Hemerythrin, an oxygen-carrying protein of annelid worms, posed a problem of mixed chemistry. At this largely helical site, exposed aliphatic side chains lay among amides and charges, so a binder had to cover nonpolar surface without stranding polar groups away from water. All structures and binding outcomes described here were computed, not measured.

The target sequence was: MGFPIPDPYVWDPSFRTFYSIIDDEHKTLFNGIFHLAIDDNADNLGELRRCTGKHFLNEQVLMQASQYQFYDEHKKEHETFIHALDNWKGDVKWAKSWLVNHIKTIDFKYKGKI

The starting minibinder, of 64 residues, was: SPEQEEIAREAARLYRDDPEFRRLVRLFAEAASRNPGSPQLASLVRFLAEFTAFWREERRKLRQ

A model of the two together, with the target as the first chain:
Amino acid sequence: MGFPIPDPYVWDPSFRTFYSIIDDEHKTLFNGIFHLAIDDNADNLGELRRCTGKHFLNEQVLMQASQYQFYDEHKKEHETFIHALDNWKGDVKWAKSWLVNHIKTIDFKYKGKI
Amino acid sequence: SPEQEEIAREAARLYRDDPEFRRLVRLFAEAASRNPGSPQLASLVRFLAEFTAFWREERRKLRQ
Repeated sequence: MGFPIPDPYVWDPSFRTFYSIIDDEHKTLFNGIFHLAIDDNADNLGELRRCTGKHFLNEQVLMQASQYQFYDEHKKEHETFIHALDNWKGDVKWAKSWLVNHIKTIDFKYKGKI
Repeated sequence: SPEQEEIAREAARLYRDDPEFRRLVRLFAEAASRNPGSPQLASLVRFLAEFTAFWREERRKLRQ
């Protein structure tokens, strides 16, 4: 039920969207969650939150500029993750699963469309 | 509208002051040109509103 979670938690080519800015930012999110998993502290959470906010905005730029049909639904998924980081309760397993499934189910829908 | 005018003023300040914002506006414009049948003004206004809200929050954090 869902996609395999990499161990170690590192981006690999199965996550490739073929948009270089998005793929590079996904690598930073994998790295941020990896470090949060090792040491769940305010600095690592803050870095992940900063990278996540920037990434979601860049991704939304591409979706808005192309008038992507499912933009509103996609943005709502982004808001779910931001909310979890802003109200962080230490659920690193959830964060790992969320990113993997978000990329492979939600992001992959825009391939060739943005 | 007064709301759209405030968004435009904020975006103009960011465009003058933030190279990353300028890059993202160019990214938006390039992507929009590939979709010429779209109502681009509405998309541009929405982009500007969301991006300026993001940077307003980031600036608030830096001032603390």

From the binder's second helix, Leu27 and Phe28 covered the target's Val61, Leu62 and Ala65. From its third, Phe47 met target Val61, Phe51 and Phe54 met target Leu57, and Arg46 and Glu50 made polar contacts. Every mutation was made in the incumbent, the best binder at that point.

The first design, with tyrosine in place of Phe28 and valine in place of Glu50, came out behind in the prediction. Phe28 had rested on target Val61 and Ala65, and Glu50 had hydrogen-bonded to target Gln64 and Tyr71, which valine's side chain cannot do. No reliable pose emerged, and neither mutation could be blamed alone.

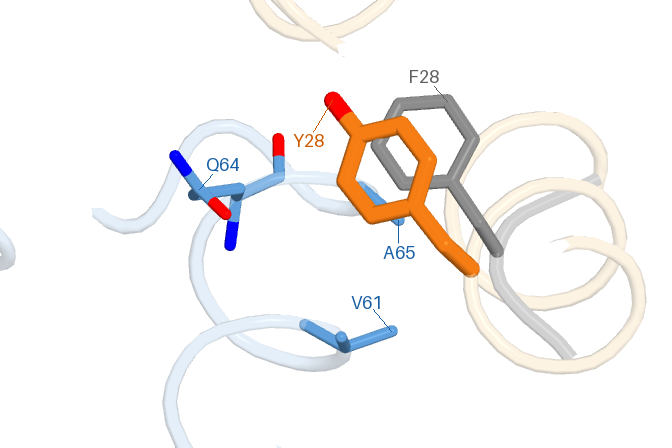
Tyrosine (orange) in place of Phe28 (gray), overlaid on the earlier pose, with target Val61, Gln64 and Ala65 (blue). Throughout, dashed lines are the polar contacts of just the one model drawn; the description keeps to bonds found in a majority of the models.

Serine in place of Arg46 also came out behind. The arginine had formed a salt bridge with target Asp72. The variant's placement was uncertain, but a short, neutral serine presumably forfeited that pairing.

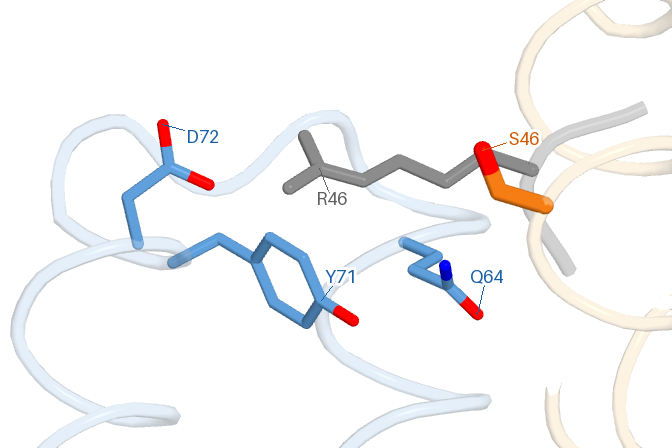
Serine in place of Arg46, with target Gln64, Tyr71 and Asp72.

Isoleucine in place of Leu24, together with histidine in place of Asn35, came out ahead and became the incumbent. On the second helix, residue 24 shifted from target Asn58 to Leu57, a more natural partner for a hydrocarbon. In the loop, histidine kept the contact with target Ser66 and also reached Ile114. Binder Arg23 gained a hydrogen bond to target Asn58, and binder Lys61 drew away from target Arg49. Either mutation could have been responsible.

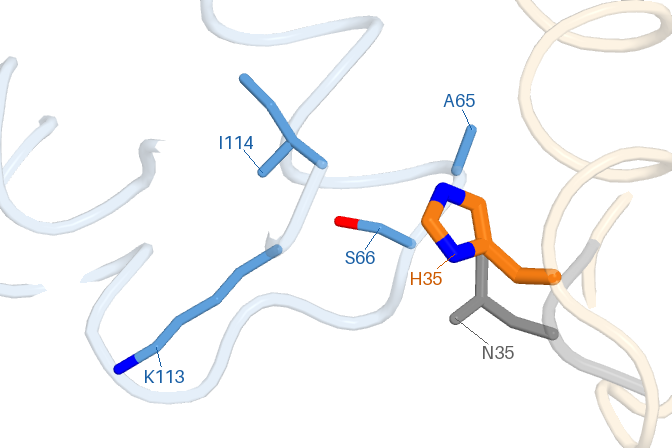
Histidine in place of Asn35, with target Ala65, Ser66, Lys113 and Ile114.

With tyrosine in place of Arg34 and histidine in place of Ser43, the next design fell far behind. The originals, on the second and third helices, had only grazed target Leu62 and Gln67, respectively. Such light contacts did not explain the loss, and the variant could not be placed reliably.

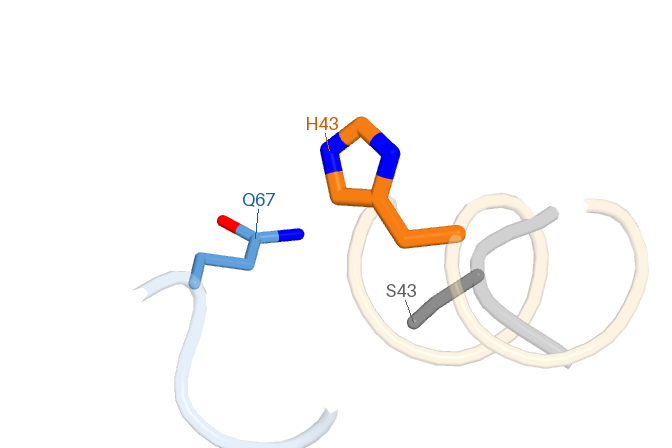
Histidine in place of Ser43, overlaid on the earlier pose, with target Gln67.

Alanine in place of Phe51 came out far ahead in the prediction and was carried forward. The phenylalanine had lain against target Leu57, whereas alanine made no consistent contact. Along the same helix, however, Ser43 gained a hydrogen bond to the backbone of target Gln64, and Arg46 settled against target Tyr71 and recovered its salt bridge to Asp72. Removing a bulky ring may have let the whole helix seat better.

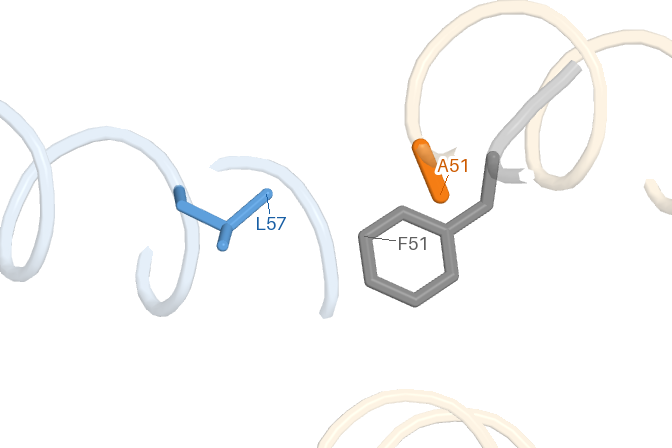
Alanine in place of Phe51, with target Leu57.

Aspartate in place of Ser43 came out about level, so the incumbent stayed. The hydrogen bond to the backbone of target Gln64 gave way to hydrogen bonding and packing with target Gln67, apparently an even exchange.

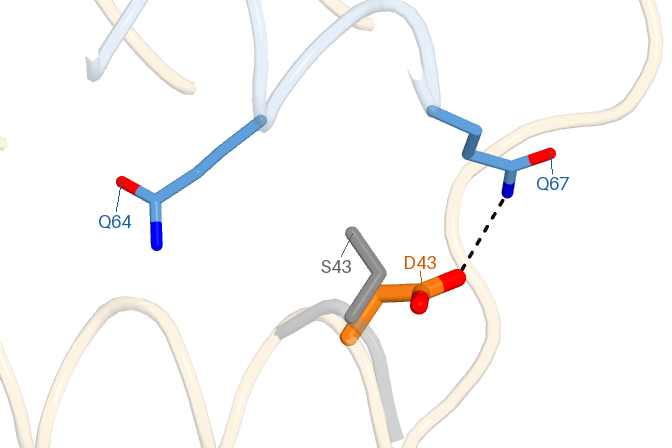
Aspartate in place of Ser43, with target Gln64 and Gln67.

A design with serine in place of Ala31 and arginine in place of Lys61 came out ahead, and both were kept. Residue 31, on the second helix, brushed target Leu62 and Ala65 before and after. Near the end of the third helix, Lys61 had again lain close to the like-charged target Arg49; arginine stayed close and also packed against it. Flat guanidinium groups can stack despite their charge, which may have helped, though the serine's share was unknown.

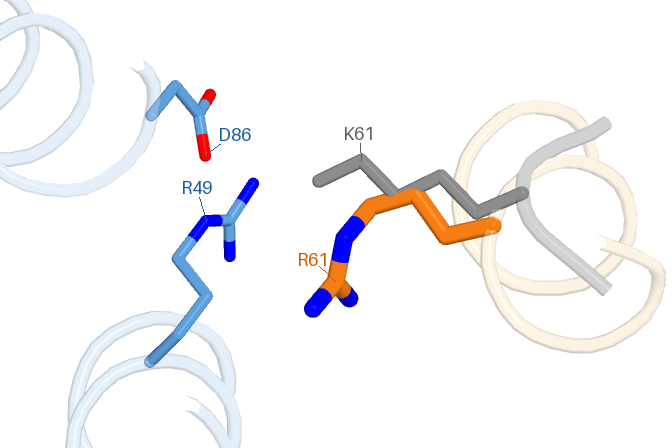
Arginine in place of Lys61, with target Arg49 and Asp86.

Lysine in place of Arg46 and phenylalanine in place of Glu50 put the design far behind. Both originals had leaned on target Tyr71, with Arg46 paired to target Asp72 and Glu50 to target Lys75. No trustworthy pose resulted. Lysine preserved a positive charge, but phenylalanine could supply neither the glutamate's charge nor its hydrogen bonds, so the pair probably disrupted this network.

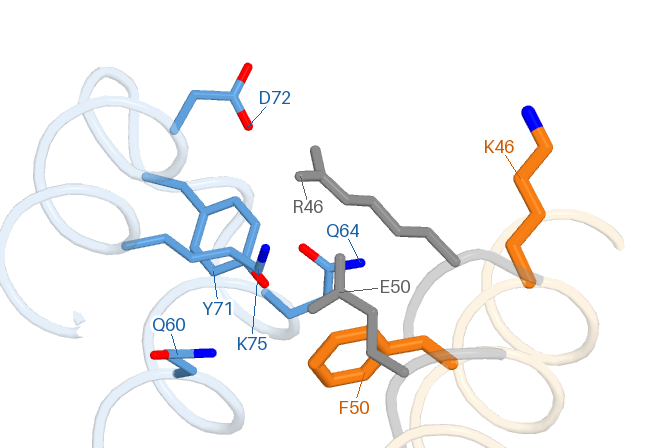
Lysine in place of Arg46 and phenylalanine in place of Glu50, with target Gln64, Tyr71, Asp72 and Lys75.

Asparagine in place of Ser38 left the prediction about level and was not kept. This loop residue's backbone hydrogen bond to target Gln67 dwindled to a glancing contact, suggesting that the bond contributed little.

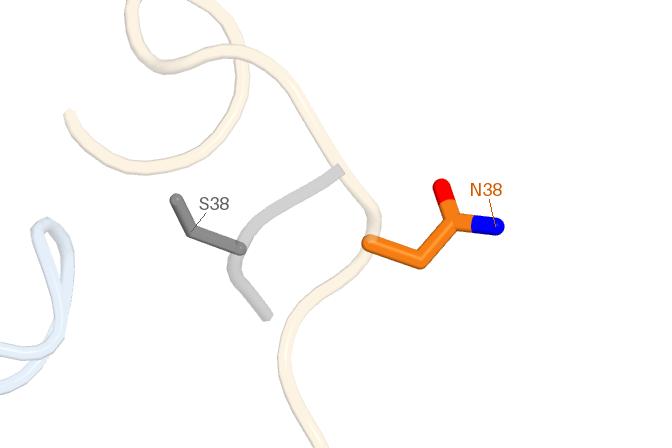
Asparagine in place of Ser38, with the old binder overlaid on the new pose and no target residue near enough to draw.

Asparagine in place of Glu20, combined with histidine in place of Phe47, came out far behind. Glu20, on the second helix, had scarcely reached target Lys54, while Phe47 had covered target Val61. A polar imidazole may have suited that valine poorly, but the model gave no dependable pose and the two effects were not separated.

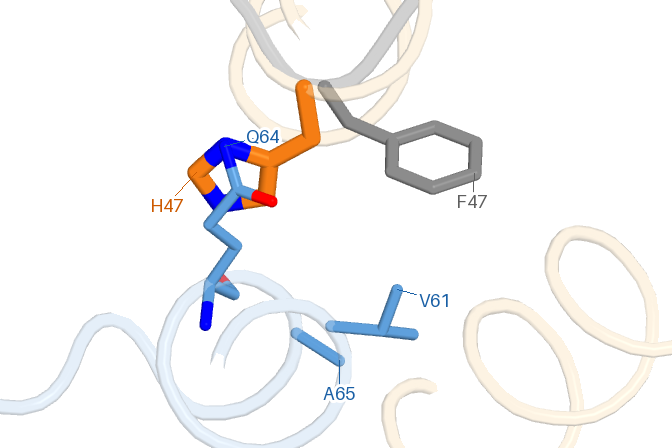
Histidine in place of Phe47, overlaid on the earlier pose, with target Val61, Gln64 and Ala65.

With serine in place of Arg46 and aspartate in place of Glu50, the design landed far behind. Aspartate retained the hydrogen bonds to target Gln64 and Tyr71 and the salt bridge to Lys75, but serine merely skimmed Gln64. The bridge to target Asp72 vanished, as did both residues' packing on Tyr71. Keeping the carboxylate's bonds was evidently not enough.

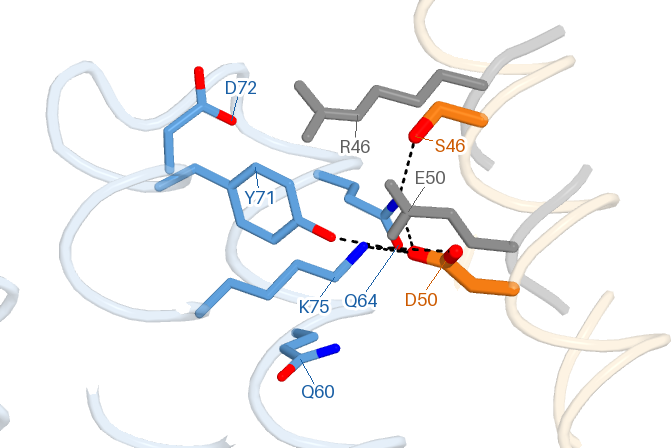
Serine in place of Arg46 and aspartate in place of Glu50, with target Gln64, Tyr71, Asp72 and Lys75.

Glutamine in place of Phe47 came out far behind in the prediction. With the ring over target Val61 gone, the binder had no well-defined placement. This mutation stood alone, so it supported more directly the inference that the valine needed a nonpolar partner.

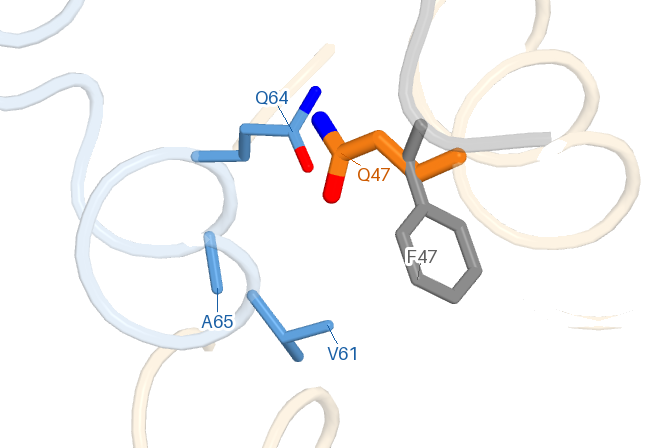
Glutamine in place of Phe47, with target Val61, Gln64 and Ala65.

Tryptophan in place of Glu50 likewise fell far behind. The indole lay against target Leu57 and Gln64, but the glutamate's hydrogen bonds and salt bridge disappeared, and binder Arg46 lost target Tyr71 and Asp72. Glu50 thus appeared to support its neighbour one turn away, a role that added bulk did not fill.

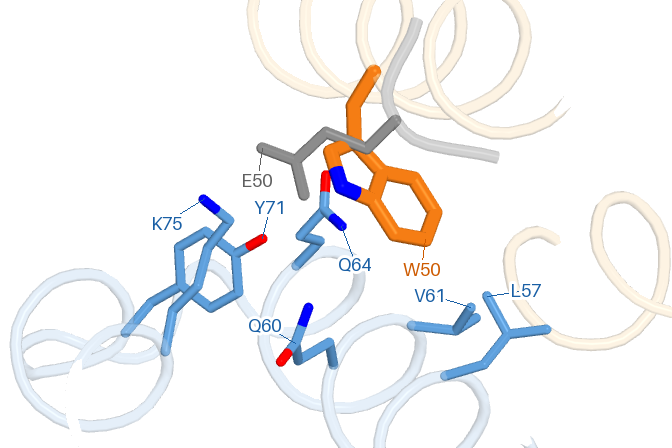
Tryptophan in place of Glu50, with target Leu57, Gln64, Tyr71 and Lys75.

The prediction put glutamine in place of Phe28, with tyrosine in place of Ala32, far behind. On the second helix, Phe28 had spanned target Val61, Gln64 and Ala65, and Ala32 had just reached Ala65. Lost nonpolar cover and crowding by tyrosine were both plausible causes, with no credible pose to distinguish them.

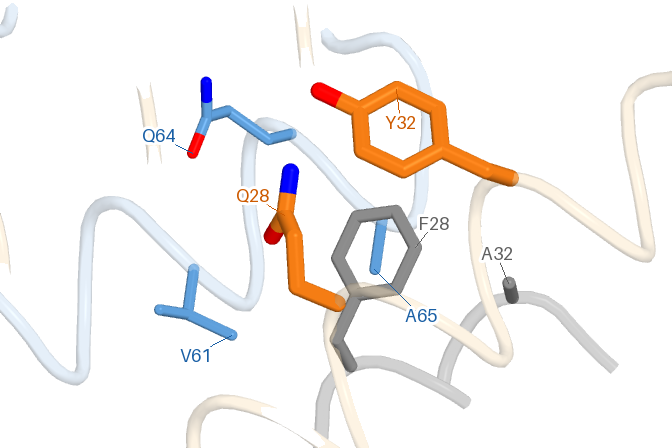
Glutamine in place of Phe28 and tyrosine in place of Ala32, with target Val61, Gln64 and Ala65.

Tyrosines in place of Arg23 and Ser31 came out behind. Tyr31 made fuller contact with target Leu62, but Tyr23 only brushed target Ile21 and Asn58, losing the arginine's hydrogen bond. Binder Ser43 switched its bond from the backbone of target Gln64 to Gln67, while binder Ala32 and Phe47 gained packing. The extra contact seemingly failed to repay the altered hydrogen bonding.

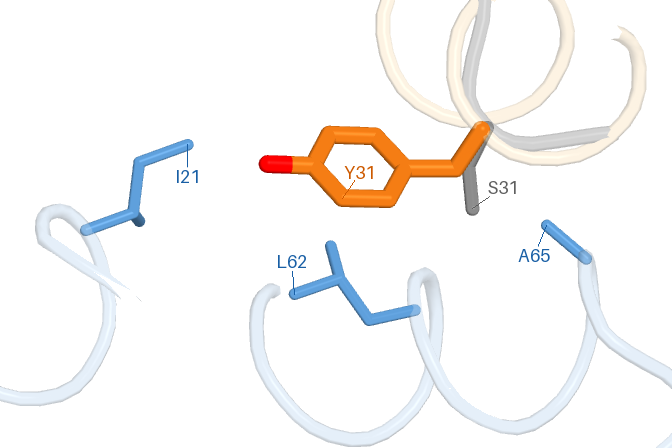
Tyrosine in place of Ser31, with target Ile21, Leu62 and Ala65.

Tyrosine in place of Phe54 ran about even with the incumbent and was not adopted. Either ring covered target Gly53 and Leu57, so the added hydroxyl appeared to matter little.

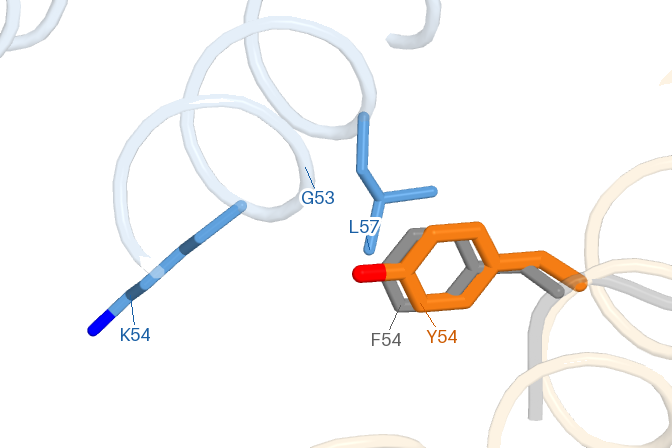
Tyrosine in place of Phe54, with target Gly53, Lys54 and Leu57.

Combining asparagine in place of Ser38 with tyrosine in place of Phe54 also came out about level, leaving the incumbent unchanged. Each behaved as it had alone: the loop lost its bond to target Gln67, and the ring stayed on target Gly53 and Leu57.

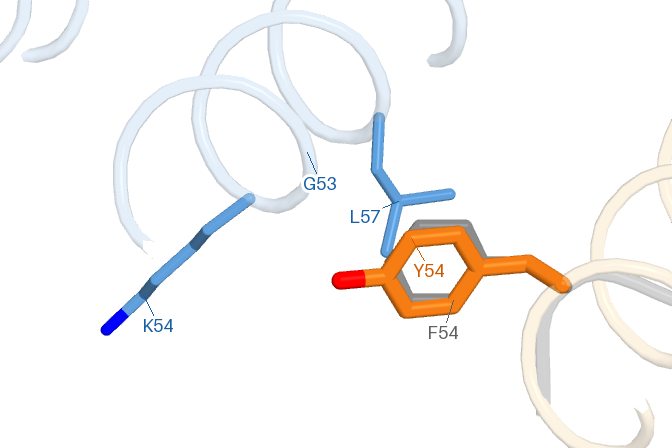
Tyrosine in place of Phe54 in the double mutant, with target Gly53, Lys54 and Leu57.

Methionine in place of Ala32 and threonine in place of Arg46 came out far behind. Methionine settled on target Ala65, and binder Pro39 on target Gln67. Threonine, however, only grazed target Gln64, giving up Asp72 and Tyr71, and binder Glu50 lost its packing on that tyrosine. The damage to the polar network probably outweighed the new contacts.

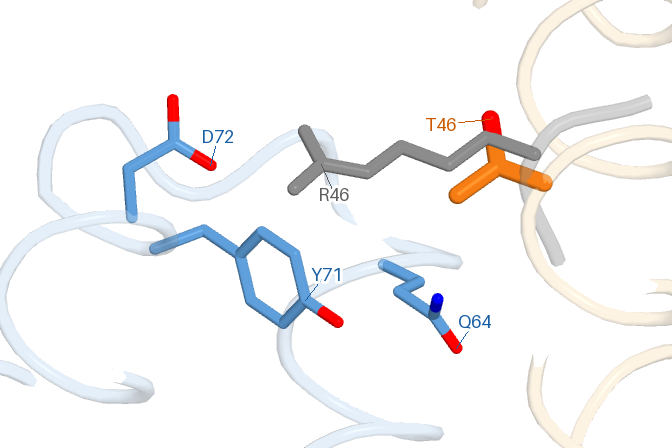
Threonine in place of Arg46, with target Gln64, Tyr71 and Asp72.

The best design overall carried Ile24, Ser31, His35, Ala51 and Arg61. It came out far ahead of the start in the prediction, with a confidently modelled interface.

Its sequence was: SPEQEEIAREAARLYRDDPEFRRIVRLFAESASRHPGSPQLASLVRFLAEATAFWREERRRLRQ

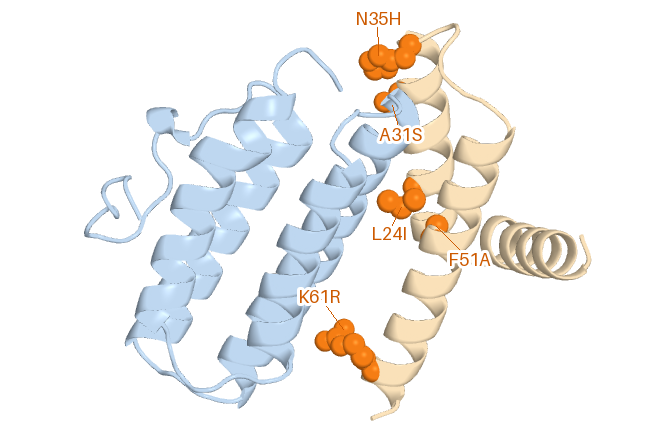
The final complex, with the target pale blue, the binder pale orange and the side chains changed from the start as orange spheres.

The predictions favored nonpolar cover for the target's Leu57, Val61, Leu62 and Ala65, supplied by binder Leu27, Phe28, Phe47, Phe54 and Trp55. Binder position 54 accepted tyrosine too, and position 51 did far better with alanine than with phenylalanine. Beside that patch, they favored the binder's long, charged Arg46 and Glu50, matched to target Gln64, Tyr71, Asp72 and Lys75. Binder Arg23, His35 and Arg61 added contacts at the edges, though their separate worth was untested, while positions 38 and 43 each tolerated another small polar residue. The changes to avoid, by these predictions, were polar replacements for Phe47 and probably Phe28, short side chains at 46, and trading the carboxylate at 50 for hydrophobic bulk.